Designing a minibinder against a PTS EIIA type-2 domain-containing protein

Target sequence: MKLNKNNVFANLPMSNYDEVKALSLISYAVAKKLNISEQEVKSSFLSREATCSSSIGEKIAIPKASASEVSEPQIFAFTSEMPIDWVSVDDKPVNIFLAIVAKSNVDIDYEGIKKQLLKNAEKLQKSKIDPDQLTNTINDLLLQGVEI

Starting binder: QTDLEAFLRDVLDLTQDKGMPLDERVFLRHVAGLLAEEASGITREEEHQTPEFQAVFRILNGEPQ

All structures and binding changes here are computational predictions, not experimental observations.

Q: With the starting binder as the reference, what does L34→I in helix 2 do?

A: It scores about level, so the reference stays. Leucine only grazes target V20 and L46, and isoleucine grazes V20. So marginal a contact probably does little to distinguish these similar hydrophobic side chains.

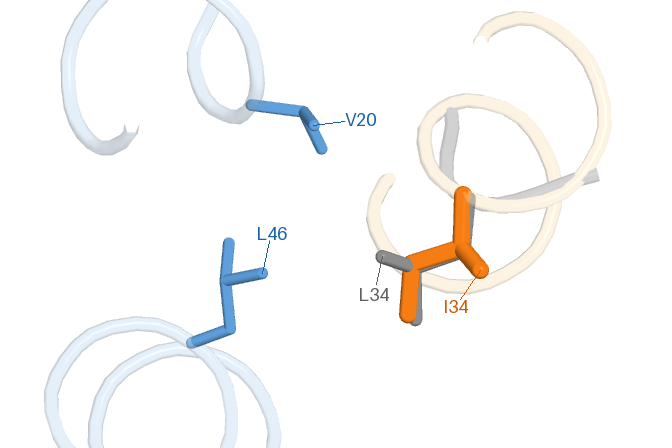
L34→I near target V20 and L46, with the old side chain gray, the new one orange and target residues blue. Only one of the repeated predictions is pictured each time, with dashes for its possible hydrogen bonds; some don't hold up in repeat predictions, and the text doesn't count them.

Q: How does E52→Y + L60→H in helix 4 fare?

A: It is predicted to bind far worse. Binder E52 lay against target Y17 and L25, and binder L60 against target F9, Y28, K32 and K33. The variant cannot be placed reliably, so contacts cannot show which replacement is responsible.

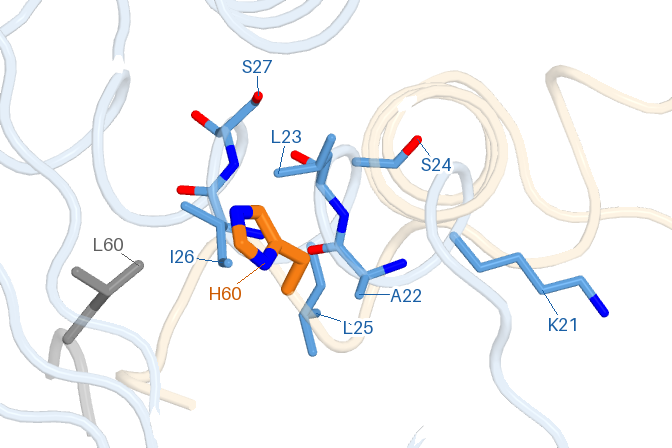
L60→H overlaid on the earlier pose, with target K21 through S27.

Q: What about L60→Q alone?

A: This is computed to be unfavorable. Glutamine still meets target F9 and hydrogen-bonds to the backbone of A29, but gives up Y28, K32 and K33. The aromatic ring and lysine stems there seem to suit a nonpolar partner.

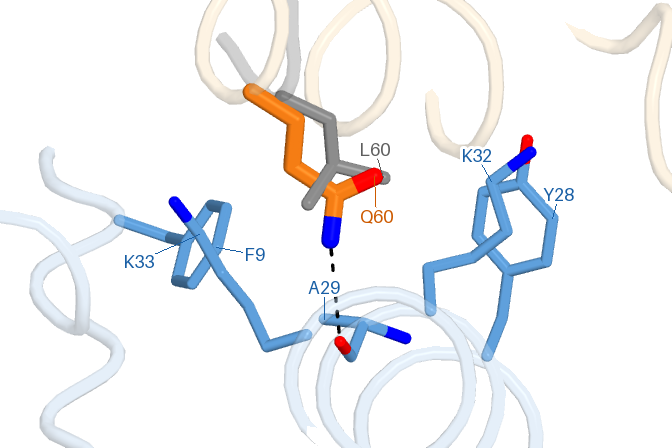
L60→Q among target F9, Y28, A29, K32 and K33.

Q: What happens with H30→L in helix 2?

A: It scores far above the reference and takes its place. Histidine hydrogen-bonded to target E19 and rested on E49 and A50; leucine lies against all of them. Binder R29 gains a salt bridge to target E19, and binder L34 settles onto target V20. Leucine may fit this patch more snugly while freeing the glutamate for arginine.

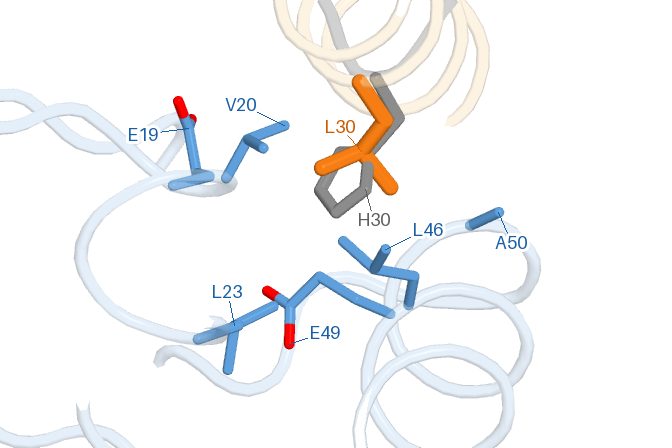
H30→L with target E19, V20, L46, E49 and A50.

Q: With L30 carried forward, what does K18→S + E52→D change?

A: Predicted binding hardly moves, and neither replacement is kept. In helix 1, serine forfeits lysine's salt bridge to target D91. Binder D52 leaves target P13 but hydrogen-bonds to Y17 and the backbone of M14. The effects may cancel, or both may be small.

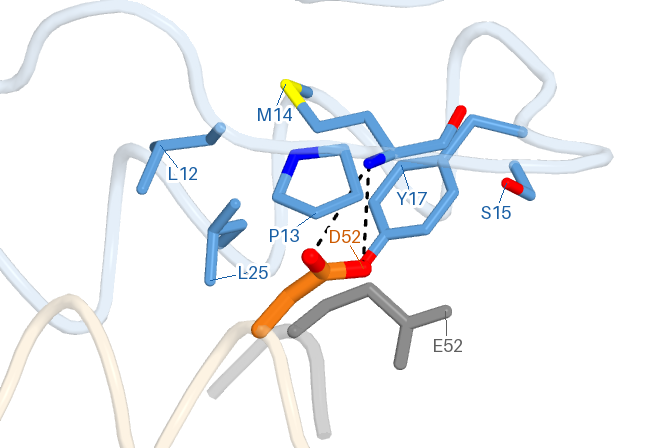
E52→D beside target P13, M14, Y17 and L25.

Q: How does E47→D + Q65→M compare?

A: It scores far below the reference. Aspartate in helix 3 removes a like-charge encounter with target E38, although binder H48 also loses its hydrogen bond to that residue. At the binder's tail, glutamine hydrogen-bonded to the backbone of target V8 and A10, whereas methionine merely brushes A10. Losing the amide is a plausible cost, but this round does not isolate it.

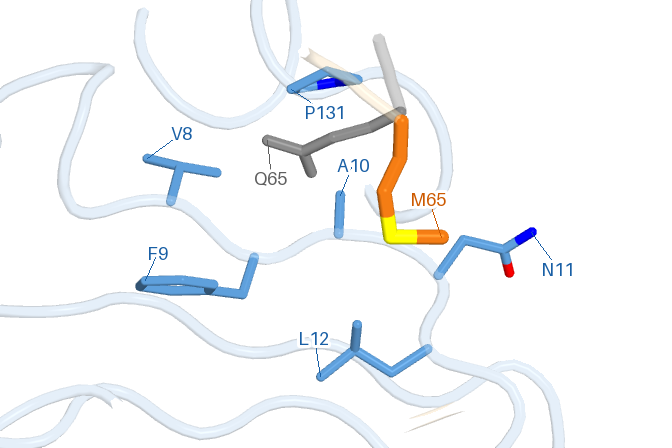
Q65→M near target V8, A10 and P131.

Q: What comes of L30→F + F53→I?

A: The pair is computed to be strongly unfavorable. It puts a larger ring where binder L30 met target E19, E49 and A50, and removes the helix 4 ring that lay on target S24, L25 and Y28. No dependable pose emerges, leaving the cause open.

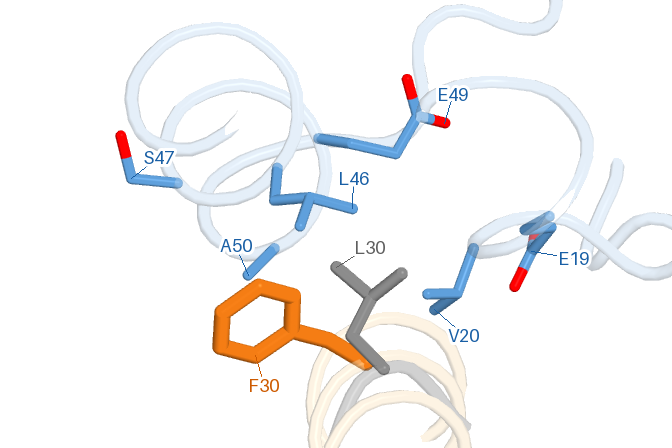
L30→F with target E19, V20, L46, E49 and A50.

Q: And F53→Y by itself?

A: It is predicted to bind about as well, and is not adopted. Tyrosine keeps the ring contacts with target L25 and Y28, trading contact with S24 for a hydrogen bond to the L25 backbone. Either ring apparently serves.

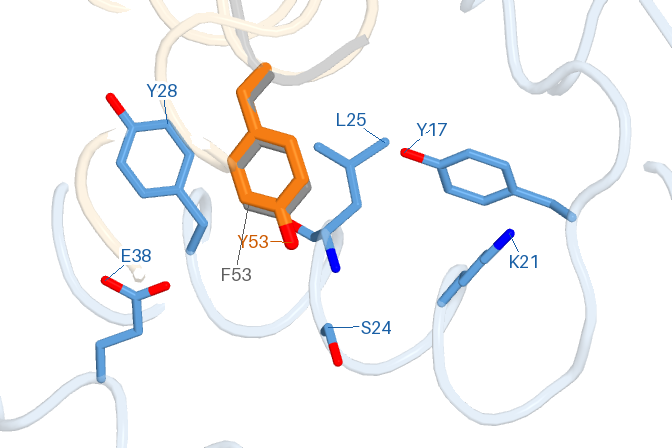
F53→Y beside target S24, L25 and Y28.

Q: What is the effect of L30→H + E52→F?

A: The variant scores far below the reference. It restores the histidine that fared worse earlier, and replaces the acid beside target P13, Y17 and L25 with a nonpolar ring. Its placement is too uncertain for contacts to explain the drop.

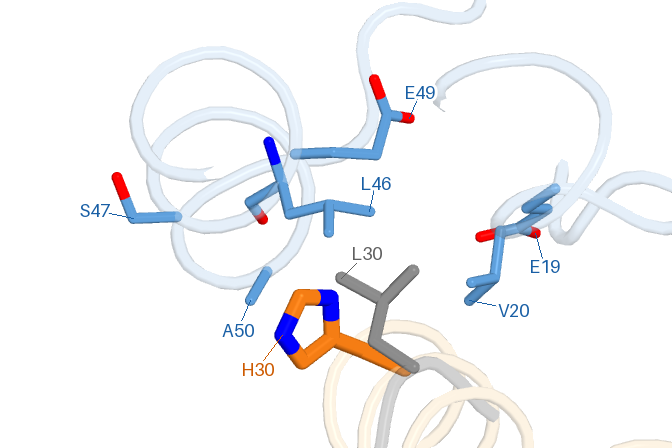
L30→H near target E19, V20, E49 and A50.

Q: How about L30→H + Q65→N?

A: Binding is predicted to be much worse. Asparagine preserves the hydrogen bonds to the backbone of target V8 and A10. Binder H30, however, finds no stable partner, and binder R29 loses its salt bridge to target D85. That suggests position 30 is at fault, though N65 is not tested alone.

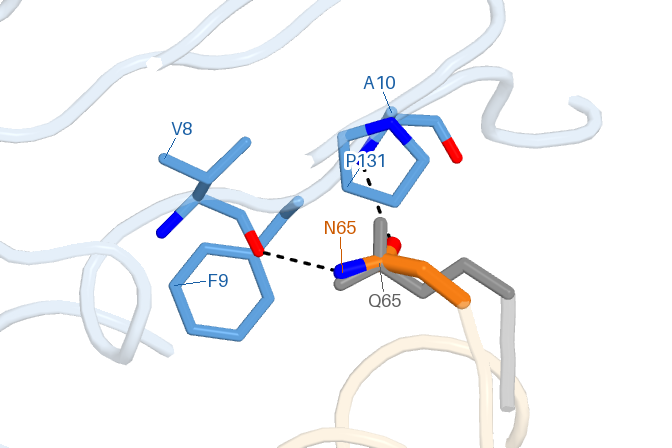
Q65→N with target V8, F9, A10 and P131.

Q: What does D23→G + R29→W do?

A: It is computed to be highly unfavorable. In helix 2, tryptophan covers target D18, E19, D85 and V87, but cannot reproduce arginine's salt bridges to E19 and D85. Glycine drops faint contacts with target A50 and T51 and may loosen the binder's loop. Either change could contribute.

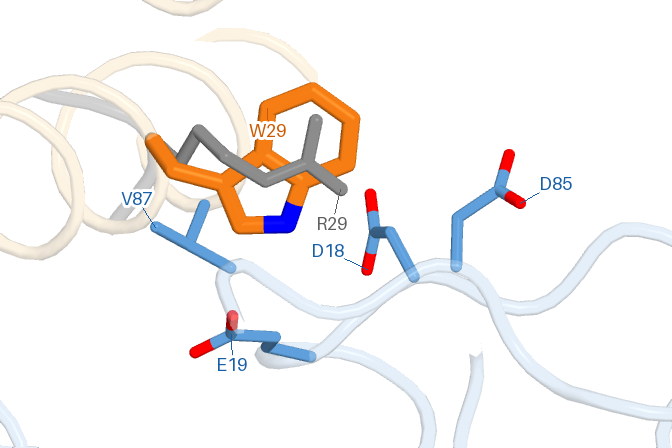
R29→W against target D18, E19, D85 and V87.

Q: Where does L22→Y + L30→Y land?

A: It scores far below the reference. The binder's loop residue L22 leaned on target V87 and V89, and its L30 on target E19, E49 and A50. Neither tyrosine holds a lasting contact, perhaps because bulkier, polar-tipped rings fit these sites poorly.

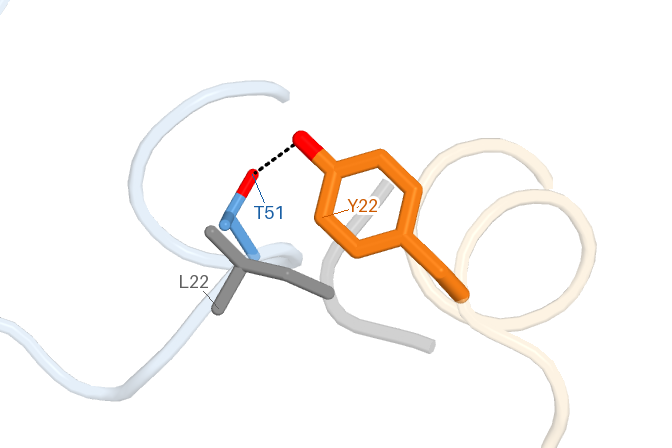
L22→Y near target T51, with the old binder overlaid on the new pose.

Q: What follows from Q1→M at the binder's N-terminus?

A: The replacement is computed to be roughly neutral, and glutamine stays. Neither side chain engages the target consistently, which probably explains the indifference.

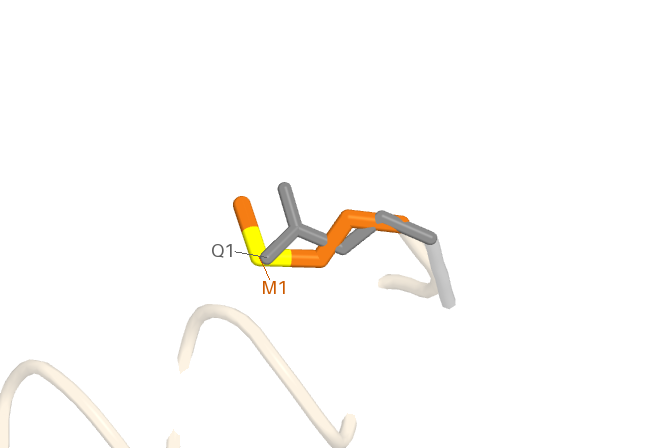
Q1→M, with no target residue near enough to draw.

Q: How does L22→K + L34→K turn out?

A: It is predicted to bind far worse. The leucines touched hydrophobic target residues: V87 and V89 for the first, V20 and L46 for the second. Both lysines disengage and the binder shifts, consistent with charges being ill suited to these surfaces.

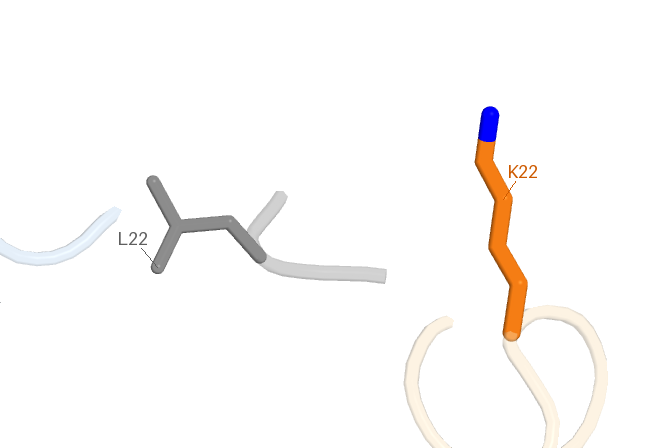
L22→K, with the old binder overlaid on the new pose and no target residue within drawing range.

Q: What about L30→Y + R44→T?

A: This pair is computed to be very unfavorable. Threonine in helix 3 loses arginine's salt bridge to target E38, and tyrosine again fails to take over leucine's contacts. The binder moves, and the separate costs cannot be untangled.

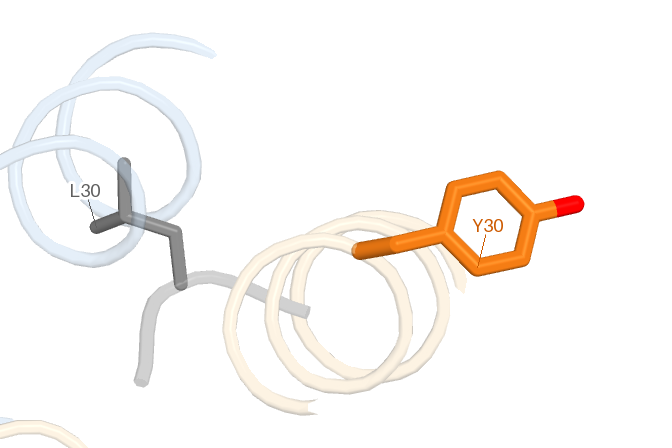
L30→Y, with the old binder superimposed on the new pose and no target residue close enough to show.

Q: What does the charge reversal E37→K in helix 2 bring?

A: It scores below the reference. Glutamate formed a salt bridge with target K42, while lysine only skims target S43 in a shifted pose. Exchanging attraction for possible repulsion is the likely reason.

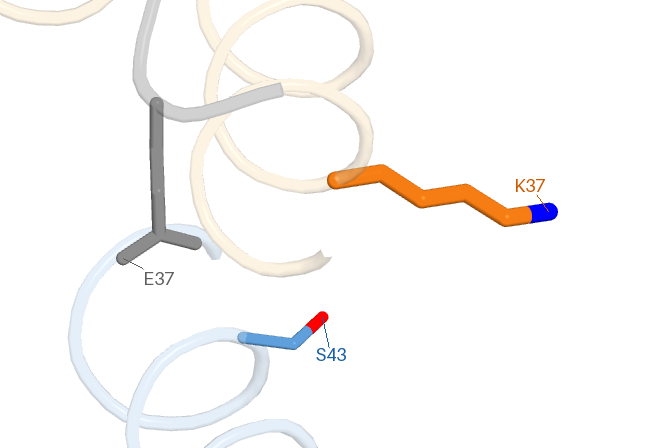
E37→K near target S43, with the old binder overlaid on the new pose.

Q: How does L30→H + F53→Y do?

A: It is predicted to bind much worse. Tyrosine hydrogen-bonds to the backbone of target S24 and L25, while histidine sits on target L46 and A50, without leucine's E19 and E49 contacts. Since F53→Y alone is about neutral, histidine is the probable cause.

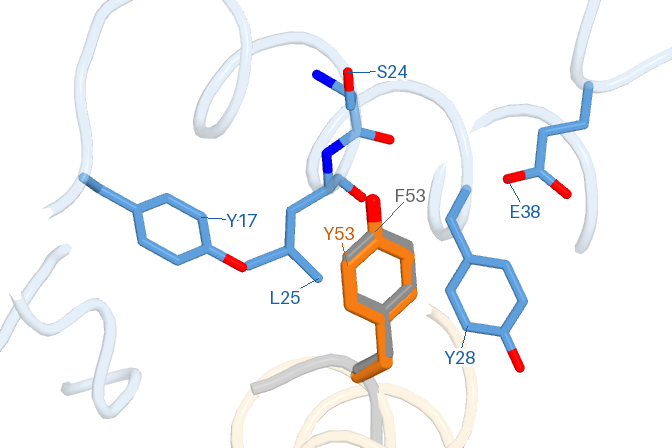
F53→Y with target Y17, S24, L25 and Y28.

Q: How does G33→A + F53→Y do?

A: It is predicted to bind far better and becomes the reference. In helix 2, alanine's methyl group presses on target V20, which glycine scarcely reached; alanine also generally stabilizes helices. Tyrosine again hydrogen-bonds to the backbone of target L25. As F53→Y alone changes little, alanine appears to make the difference, at least alongside tyrosine. Contacts also rearrange elsewhere: binder Q1 and D3 gain hydrogen bonds to target Q39, while binder L22 leaves target V87 and V89.

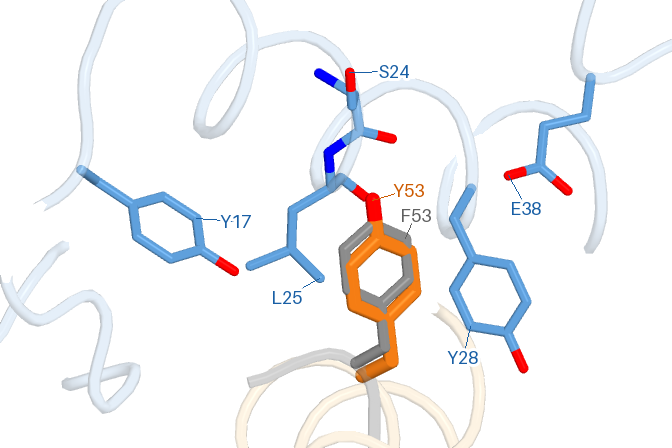
F53→Y amid target Y17, S24, L25, Y28 and E38.

Q: With A33 and Y53 carried forward, what does F7→Q in helix 1 do?

A: It scores far below the reference. Phenylalanine lay across target L46, S47 and A50, whereas glutamine makes no persistent contact, and the binder's hydrogen bonds to target Q39 vanish too. The ring probably anchors this end of the helix.

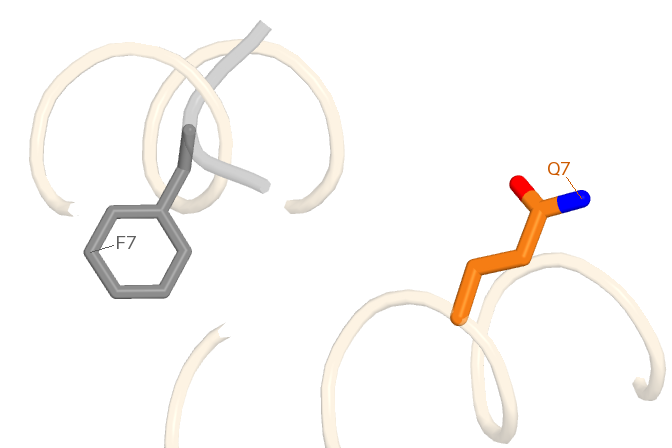
F7→Q, with the old binder overlaid on the new pose and no target residue near enough to draw.

Q: Which design is best overall?

A: The one carrying H30→L + G33→A + F53→Y, which has a confidently modelled interface and is predicted to bind far better than the start.

Final binder: QTDLEAFLRDVLDLTQDKGMPLDERVFLRLVAALLAEEASGITREEEHQTPEYQAVFRILNGEPQ

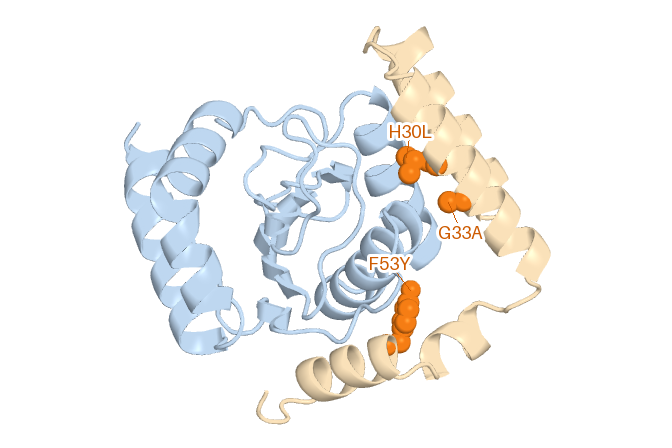
The final complex, with the target pale blue, the binder pale orange and side chains that differ from the start as orange spheres.

Q: What does this target want from a binder?

A: The predictions favor nonpolar coverage around target V20, L46 and A50: leucine at binder position 30, alanine at 33, phenylalanine at 7, and leucine or isoleucine at 34. On binder helix 4, they favor phenylalanine or tyrosine at 53, against target L25 and Y28, and leucine at 60, against target F9.

They also favor an acid at binder position 37, opposite target K42. With less certainty, since the evidence comes from paired replacements, they support arginines at binder 29 and 44 facing target acids, and an amide at 65 for the target's backbone.

In the binder, they argue against histidine at 30, glutamine at 7 or 60, and lysine at 37. Larger rings at 30 and lysines at 22 and 34 also look best avoided, though these appear only in combinations.